Scientist: The target is a YhcH/YjgK/YiaL family protein: MIYDTLNNLPNYLGMSDNLDAVIEFVMARDINNLPAGKTRIDGDKAVVTVSTVTPQTSDKALFQRRDDHLTLETDLEGSELFEVSLGELTPTRPADEAADLTVGTAGTSIAGMLCEGRFALYLAGEPYKSGLKAQGCGKLKKAVFSIELDEDEEAE

The starting nanobody, numbered sequentially along its chain, is: EVQLVESGGGLVQPGGSLRLSCTTSTSSSNVKLSGWYRQAPGKQRELVASILSSGSKDYADSMKGRFTISRDNARNTVFLEMNNLTTEDTAVYYCNAYVRKSIFRVEQYWGQGTQVTVSS

This is the structural model for those sequences.
């Protein structure tokens, strides 16, 4: 994973064309003004979803993994905990191929906090939990960026 | 220090056109993201257009169809073509660039600005 401040996003330019489009989008505007729901940044290659969610405790959440997408998450209001696994995900149900989503159990390797002004970039194939309950936070407003892998970065 | 130099501003009548240029003192291969911003008197600076090193472009919604951003990598220059100008386009226009300084560091630079005045 990459965990940093939004102001440091430009340091990650040049890693992928679709990630660059997201960095351009974030740096050029106030993302707090984005409407709830889905906004297409570059067709289906880069999409942001703004939503309000109720955080849950880690023991009630599943790890998620996407094999063909990067996921960049930032909180517009509130704060959350996150966990990342360096191990394998054991699926608890069939993969949702349309969403590029596998959910299941894994061993937690790192845990951290996400709040306004920070981002977490979860890599393709990396199991993570996000939106976890931080003390004193009962409601989150989040921006979640779905970023397709570039063809030039993957020999597929 | 990287320097950005804007040119092409001036006085133009409503309905007219201008082409702004921004030349960087570093090679275009180091420039990862370039943009044009503007600031009218009493208003906040706002995005006009941006261009990635890939050539992918982004425009503020109010600028779409009238303004075009482009670049010439051989001349280390980014252009803003502005068409169908109105008095509401009167502002100082600033170029901006994100320049890779090392494998781990990209830095933001601003030009000094060029005045565009649209009046009859």
């Amino acid at each position: 994973m990459i965990y940093d401040t939004l102001n440091n996003l430009p340091n990650y330019l040049g890693m992928s064309d679709n990630l660059d489009a997201v960095i351009e989008f974030v740096m050029a505007r106030d993302i707090n003004n984005l409407p709830a729901g889905k906004t297409r940044i570059d067709g289906d290659k880069a999409v942001v979803t703004v939503s309000t969610v109720t955080p849950q405790t880690s023991d009630k959440a599943l790890f998620q993994r996407r094999d063909d997408h990067l996921t960049l998450e930032t909180d517009l209001e509130g704060s959350e905990l996150f966990e990342v696994s360096l191990g394998e995900l054991t699926p608890t149900r069939p993969a949702d191929e349309a969403a590029d989503l596998t959910v299941g159990t894994a061993g937690t390797s790192i845990a951290g906090m996400l709040c306004e002004g920070r981002f977490a970039l979860y890599l393709a194939g990396e199991p993570y939990k996000s939106g976890l309950k931080a003390q004193g936070c009962g409601k989150l407003k989040k921006a979640v960026f779905s970023i397709e892998l570039d063809e030039d970065e993957e020999a597929e | 220090e990287v320097q950005l130099v804007e040119s092409g501003g001036g006085l133009v009548q409503p309905g007219g056109s201008l082409r702004l240029s921004c030349t960087t003192s570093t090679s275009s291969s180091n420039v990862k993201l370039s943009g044009w911003y503007r600031q009218a008197p009493g208003k906040q600076r706002e995005l006009v257009a941006s261009i990635l090193s890939s050539g992918s472009k982004d425009y503020a919604d109010s600028m779409k169809g009238r303004f075009t951003i482009s670049r010439d990598n051989a001349r280390n220059t980014v252009f803003l073509e502005m068409n169908n100008l109105t008095t509401e386009d009167t502002a100082v226009y600033y170029c901006n660039a994100y320049v890779r300084k090392s494998i781990f560091r990209v830095e933001q630079y601003w030009g000094q600005g060029t005045q565009v005045t649209v009046s009859s």

All structures and binding outcomes here are computed predictions, with no measurements behind them.

In the first step, is the binder substitution Arg105Gln harmful or helpful to the complex?

Colleague: Neither; it is predicted to be roughly neutral. Arginine and glutamine alike only graze target Asn11 from CDR3. The starting design remains the template, the best so far on which each step builds.

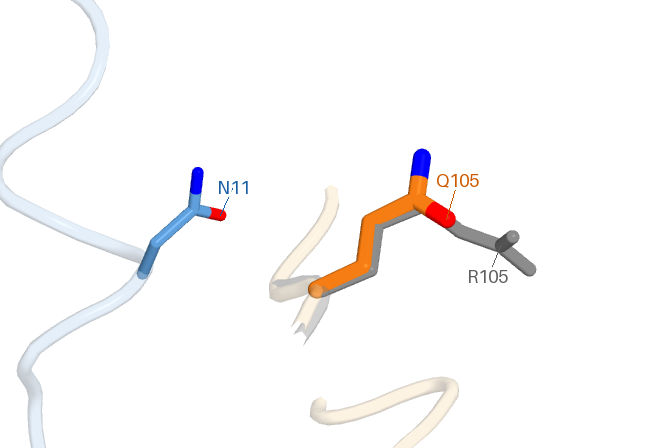
Arg105Gln beside target Asn11, with the old side chain gray, the new one orange and target residues blue. The close-ups each come from a single predicted structure, whose polar contacts are dashed; some don't hold up in repeat predictions, and the text doesn't count them.

Scientist: Would Ser54Asp with Asp58Leu be considered affinity-maturing?

Colleague: No, predicted affinity erodes sharply. In the template's CDR2, Ser54 brushes target Asp17, while Asp58 forms a salt bridge with target Arg29 and lies against the like-charged target Glu24. The variant has no reliable pose. A new acid near Asp17 or the missing bridge could be responsible.

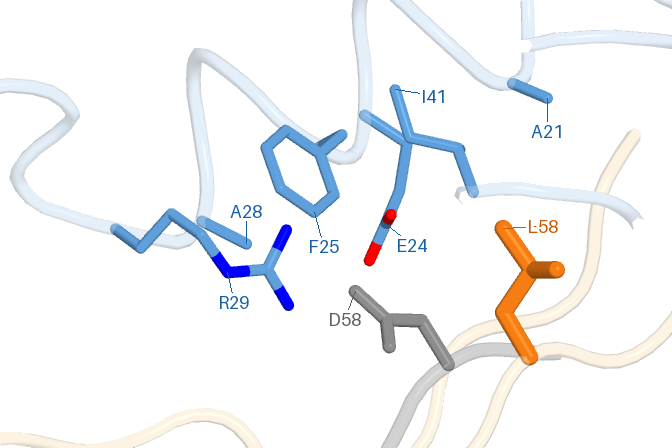
Asp58Leu with target Ala21, Glu24, Phe25, Ala28, Arg29 and Ile41.

Scientist: What is the expected affinity change for Lys32Met?

Colleague: A predicted increase, and this becomes the template. Both side chains rest against target Leu13 from CDR1, but uncharged methionine is plausibly the better partner for a leucine. The gain comes even though binder Arg100 loses its hydrogen bond to the backbone of target Asn11.

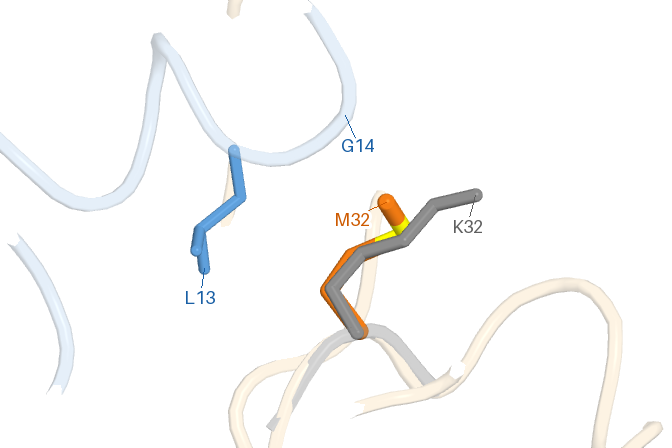
Lys32Met with target Leu13 and Gly14.

Scientist: Is Leu52Asp with Val106Leu harmful or helpful?

Colleague: Very harmful, by prediction. The template's Leu52 lies against target Asp20 and Glu24, and its Val106 against target Pro10 and Asn11, with a backbone hydrogen bond to the latter. The variant cannot be placed with confidence. Aspartate may be repelled by those acids, though the bulkier residue at 106 could also matter.

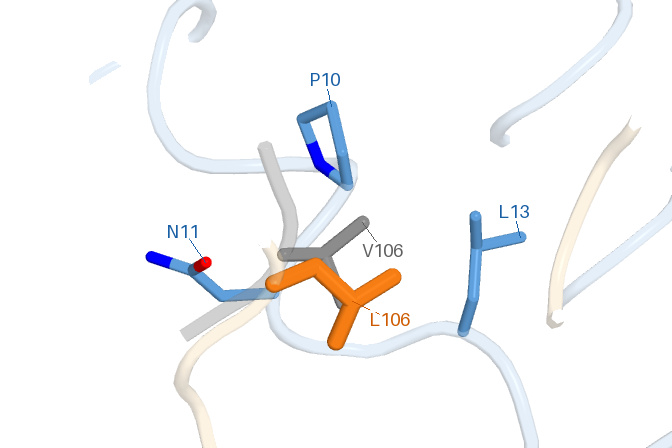
Val106Leu with target Pro10, Asn11 and Leu13.

Scientist: Would Ser50Arg with Asp58Phe mature affinity?

Colleague: No, modelled affinity stays flat, so the template stands. In CDR2, Arg50 replaces serine's hydrogen bond to target Glu24 with a salt bridge. Phe58 still touches Glu24, shedding both the charge repulsion and the bridge to target Arg29. Binder Leu33 and Ser54 gain packing with target Met27 and Asp17 respectively, while binder Leu47 leaves target Ala28. These gains and losses may cancel.

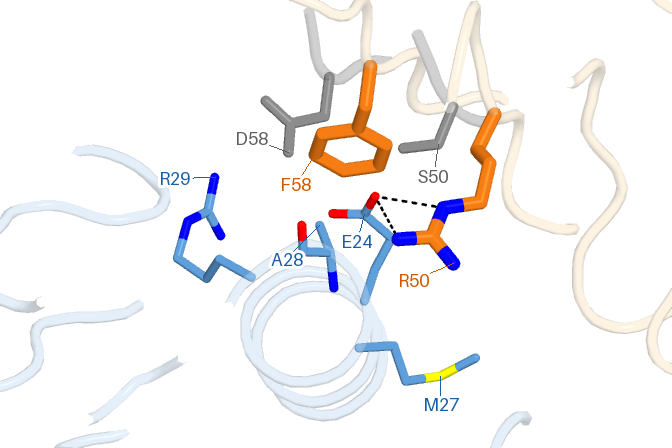
Ser50Arg and Asp58Phe with target Glu24, Met27, Ala28 and Arg29.

Scientist: What affinity change is expected for Arg100Phe?

Colleague: A large predicted decrease. From CDR3, Arg100 donates a hydrogen bond to the backbone of target Leu13, and with phenylalanine no dependable pose emerges. The ring cannot make that bond, which probably explains part of the loss.

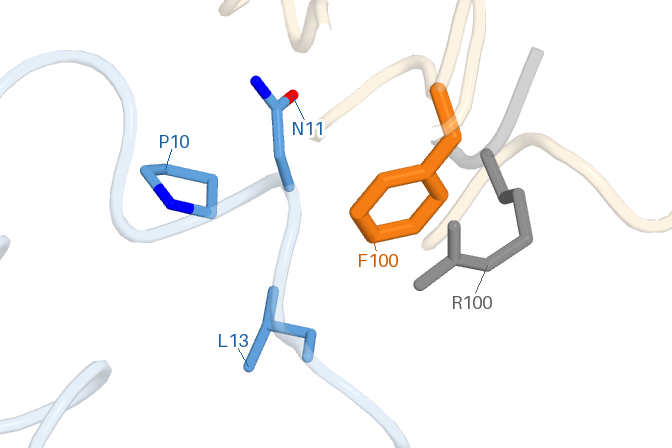
Arg100Phe, laid onto the template's pose, with target Pro10, Asn11 and Leu13.

Scientist: Does Lys101Val with Arg105Ile harm or help the complex?

Colleague: It is predicted to help, and both join the template. Binder position 101 has no steady target contact before or after, and 105 still only grazes target Asn11, so their own contacts don't explain it. Binder Arg100 does regain its bond to the Asn11 backbone, perhaps because the branched side chains favor a suitable CDR3 shape.

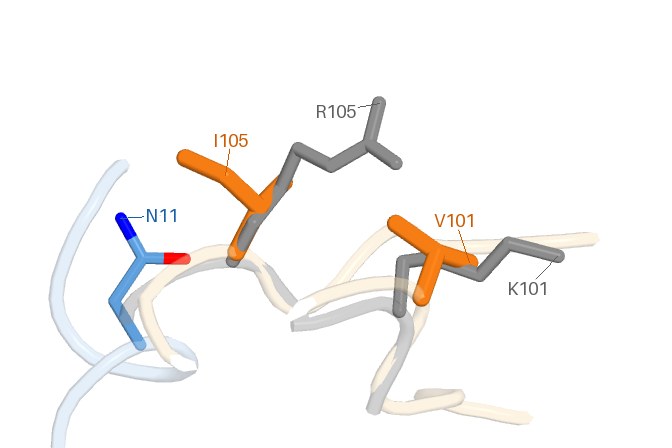
Arg105Ile and Lys101Val with target Asn11.

Scientist: Would Leu52Gly count as affinity-maturing?

Colleague: No, computed affinity falls steeply. Leucine fits against target Asp20 and Glu24, whereas glycine hardly reaches Glu24. Even acidic residues offer carbon surface to pack against, and this stretch of helix seems to need a side chain covering it. Glycine may also loosen CDR2.

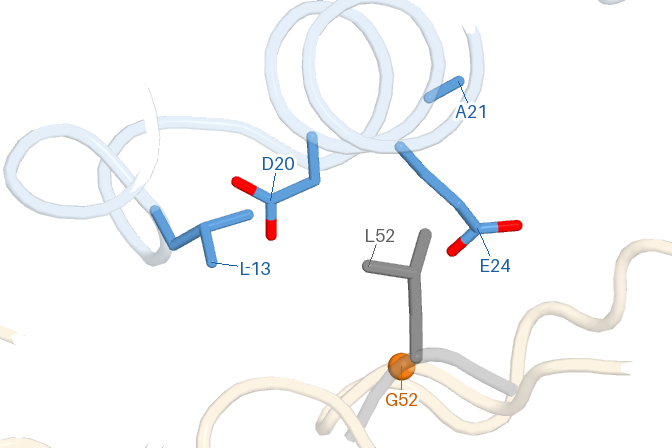
Leu52Gly with target Leu13, Asp20, Ala21 and Glu24.

Scientist: What is the expected affinity change for Arg100Glu with Phe104Asn?

Colleague: A large decrease is predicted. The template's Arg100 bonds to the backbone of target Asn11 and Leu13, while its Phe104 merely skims Asn11. The variant's placement is uncertain. Glutamate cannot donate to backbone carbonyls, making it the likelier cause, though the substitutions aren't separated.

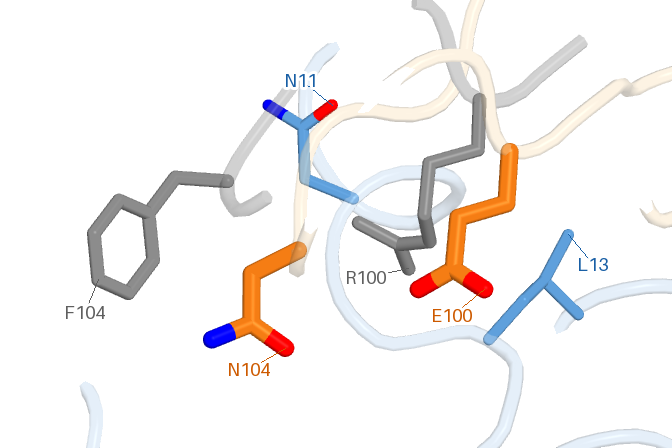
Arg100Glu and Phe104Asn with target Asn11 and Leu13.

Scientist: Is Tyr98Phe with Val106Glu harmful or helpful?

Colleague: Strongly harmful in the prediction. In the template's CDR3, Tyr98 sits against target Pro10 and Met27, and Val106 against target Pro10 and Asn11. No trustworthy pose remains. Burying a charge beside the proline could be costly, but so could losing the tyrosine hydroxyl.

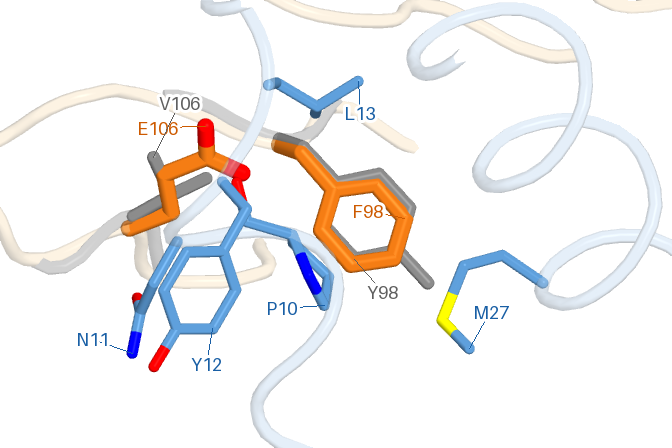
Val106Glu and Tyr98Phe, laid onto the template's pose, with target Pro10, Asn11, Tyr12, Leu13 and Met27.

Scientist: Would Leu52His with Tyr98Leu mature affinity?

Colleague: No, it badly erodes predicted affinity. Binder Leu52 normally covers target Asp20 and Glu24, and binder Tyr98 meets target Pro10 and Met27. The variant has no convincing pose, so I can only infer that a polar ring at 52, a shorter side chain at 98, or both fit poorly.

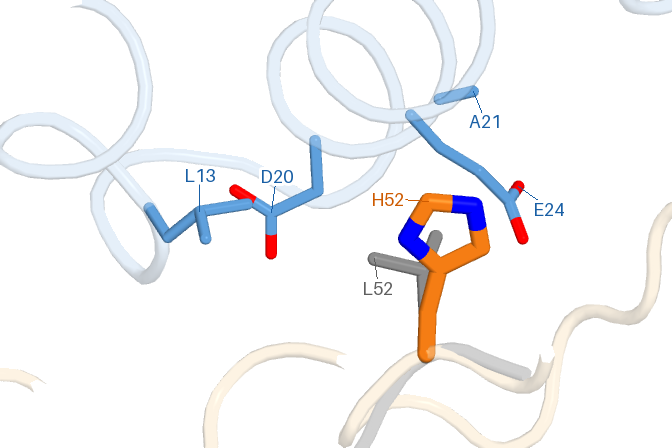
Leu52His, laid onto the template's pose, with target Leu13, Asp20, Ala21 and Glu24.

Scientist: What should happen to affinity with Tyr59Phe and Tyr98Asn?

Colleague: A decrease is expected. Binder position 59 goes from no steady contact to brushing target Arg29. Binder Asn98 only skims target Pro10, Leu13 and Met27, where tyrosine packs against Pro10 and Met27. A small polar residue probably covers this hydrophobic patch less well.

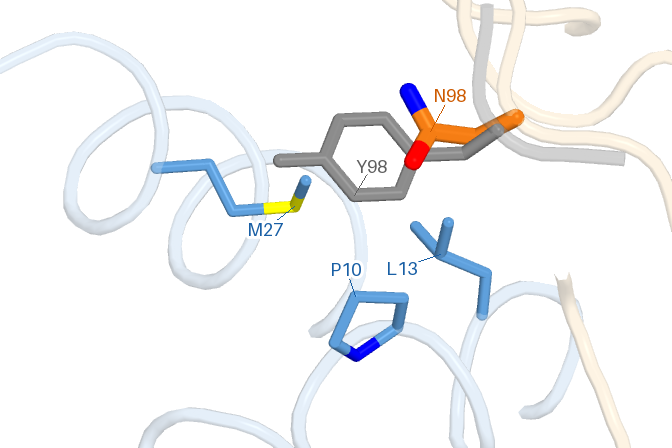
Tyr98Asn with target Pro10, Leu13 and Met27.

Scientist: Is Ser50Thr with Arg100Leu harmful or helpful?

Colleague: It is predicted to be very harmful. The template's Ser50 hydrogen-bonds to target Glu24, and its Arg100 to the backbone of target Asn11 and Leu13. The variant cannot be reliably positioned. Threonine keeps a hydroxyl while leucine's side chain has no donor, so suspicion falls mainly on position 100.

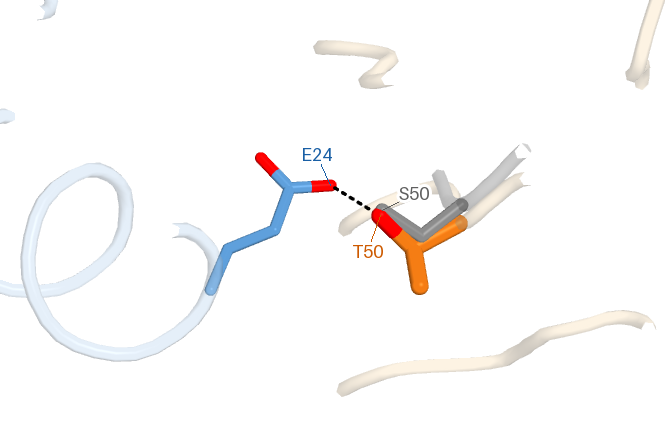
Ser50Thr with target Glu24.

Scientist: Would Leu52Ser with Tyr59Phe be affinity-maturing?

Colleague: No, modelled affinity drops sharply. Binder Tyr59 has no steady target contact, whereas Leu52 lies against target Asp20 and Glu24. There is no clear pose to inspect, but serine may, like glycine, be too small to preserve that packing.

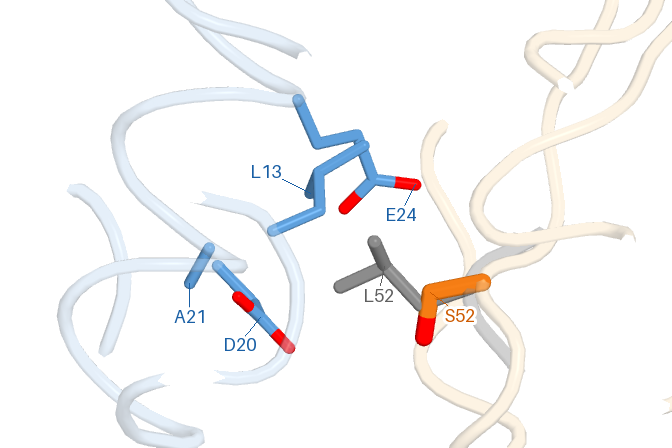
Leu52Ser, laid onto the template's pose, with target Leu13, Asp20, Ala21 and Glu24.

Scientist: What is the expected affinity change for Arg100Glu with Ile105Val?

Colleague: A large predicted decrease, with no dependable pose. Binder Ile105 only grazes target Asn11, so trimming it seems the lesser change. Removing the arginine that bonds to the backbone of target Asn11 and Leu13 more likely dominates, in keeping with Arg100Phe.

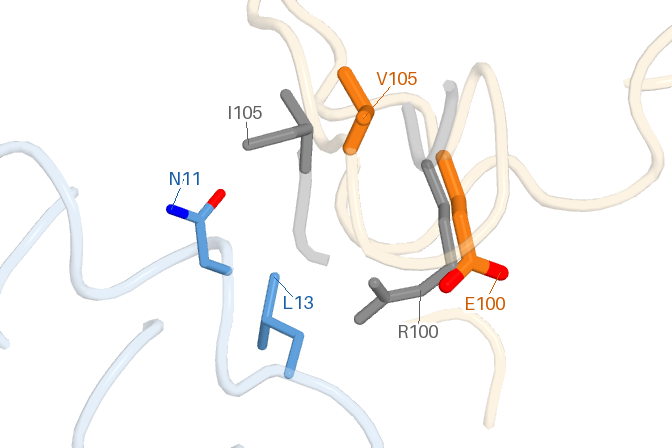
Arg100Glu and Ile105Val, laid onto the template's pose, with target Asn11 and Leu13.

Scientist: Does Ser50Pro with Tyr59Phe harm or help?

Colleague: It harms the predicted complex. Binder Pro50 touches target Glu24 but lacks serine's hydrogen bond to it, and position 59 still makes no steady contact. Binder Leu47 and Asp58 also lose their packing against target Ala28 and Glu24 respectively. The missing bond or a proline-induced distortion could be the reason.

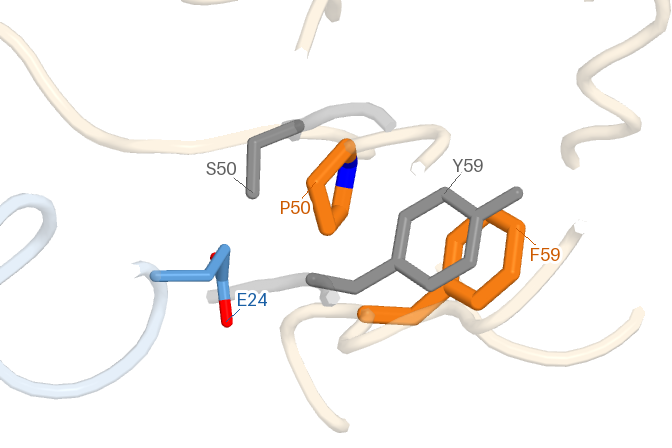
Ser50Pro and Tyr59Phe with target Glu24.

Scientist: Would Leu33Pro with Tyr59Glu mature affinity?

Colleague: No, computed affinity erodes severely. In CDR1, Pro33 meets target Glu24 as leucine does, and binder position 59 remains without a steady contact, but the pose shifts. The hydrogen bond to Glu24 passes from binder Ser50 to Ser53, and binder Leu52 leaves target Asp20. Relief of the repulsion between binder Asp58 and Glu24 apparently doesn't compensate. Proline may be reshaping the loop, though Glu59 could contribute.

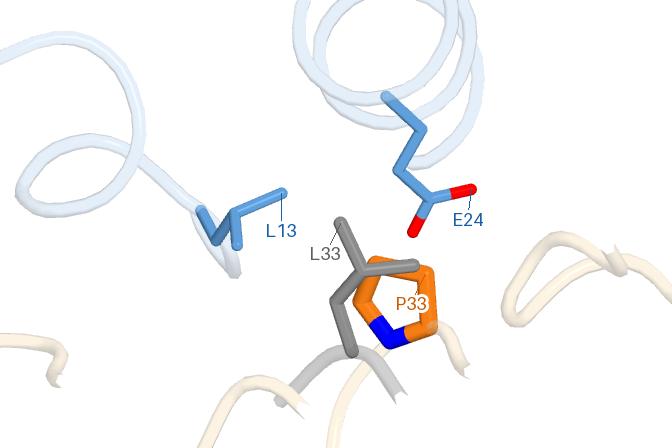
Leu33Pro with target Leu13 and Glu24.

Scientist: What affinity change is expected for Ser50Asn with Val106Thr?

Colleague: A predicted increase, and both enter the template. Binder Asn50 keeps the hydrogen bond to target Glu24 and adds packing against it. Binder Thr106 gives up packing with target Asn11 but keeps its backbone bond there, still rests on target Pro10, and adds a hydrogen bond to the Pro10 backbone. Threonine offers roughly valine's shape with a hydroxyl, which may suit this spot, but either substitution could drive the gain.

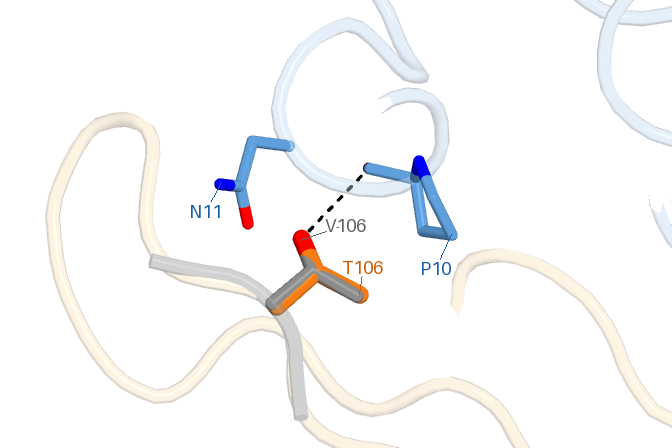
Val106Thr with target Pro10 and Asn11.

Scientist: Which design is best overall?

Colleague: That one, carrying Lys32Met, Ser50Asn, Lys101Val, Arg105Ile and Val106Thr. It is predicted to be far better than the start, with a confidently modelled interface. Its sequence is: EVQLVESGGGLVQPGGSLRLSCTTSTSSSNVMLSGWYRQAPGKQRELVANILSSGSKDYADSMKGRFTISRDNARNTVFLEMNNLTTEDTAVYYCNAYVRVSIFITEQYWGQGTQVTVSS

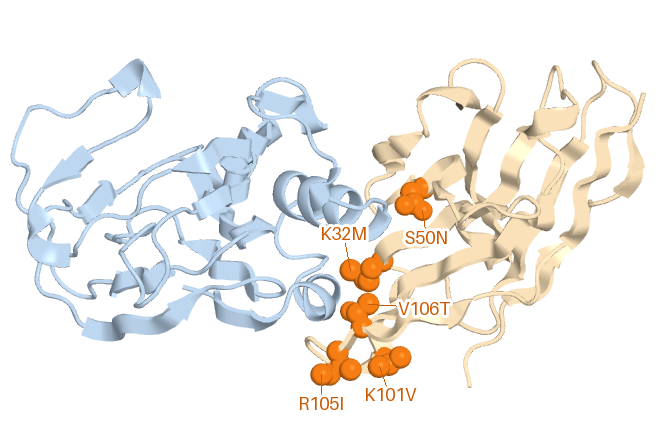
The final complex, with the target pale blue, the binder pale orange and side chains that differ from the start as orange spheres.

Scientist: What does this target want from a binder?

Colleague: Around target Pro10, Asn11 and Leu13, the predictions favor hydrogen bonds to the backbone alongside hydrophobic packing. On the binder, that means arginine at 100, a large ring like tyrosine at 98, methionine over lysine at 32, and a compact residue like threonine at 106. Valine at 101 and isoleucine at 105 are favored as a pair, apparently indirectly.

Along the helix bearing target Asp20 and Glu24, they favor leucine at binder positions 52 and 33, and a donor such as asparagine at 50. Binder Leu47 meets target Ala28 and binder Asp58 pairs with target Arg29, though both contacts can be traded for others.

The clearest things to avoid are replacing binder Arg100 or stripping away the Leu52 side chain, since each is costly on its own. Paired substitutions also caution, less firmly, against proline at 33 or 50, a smaller residue at 98, leucine or glutamate at 106, and new acids facing the target's acidic helix.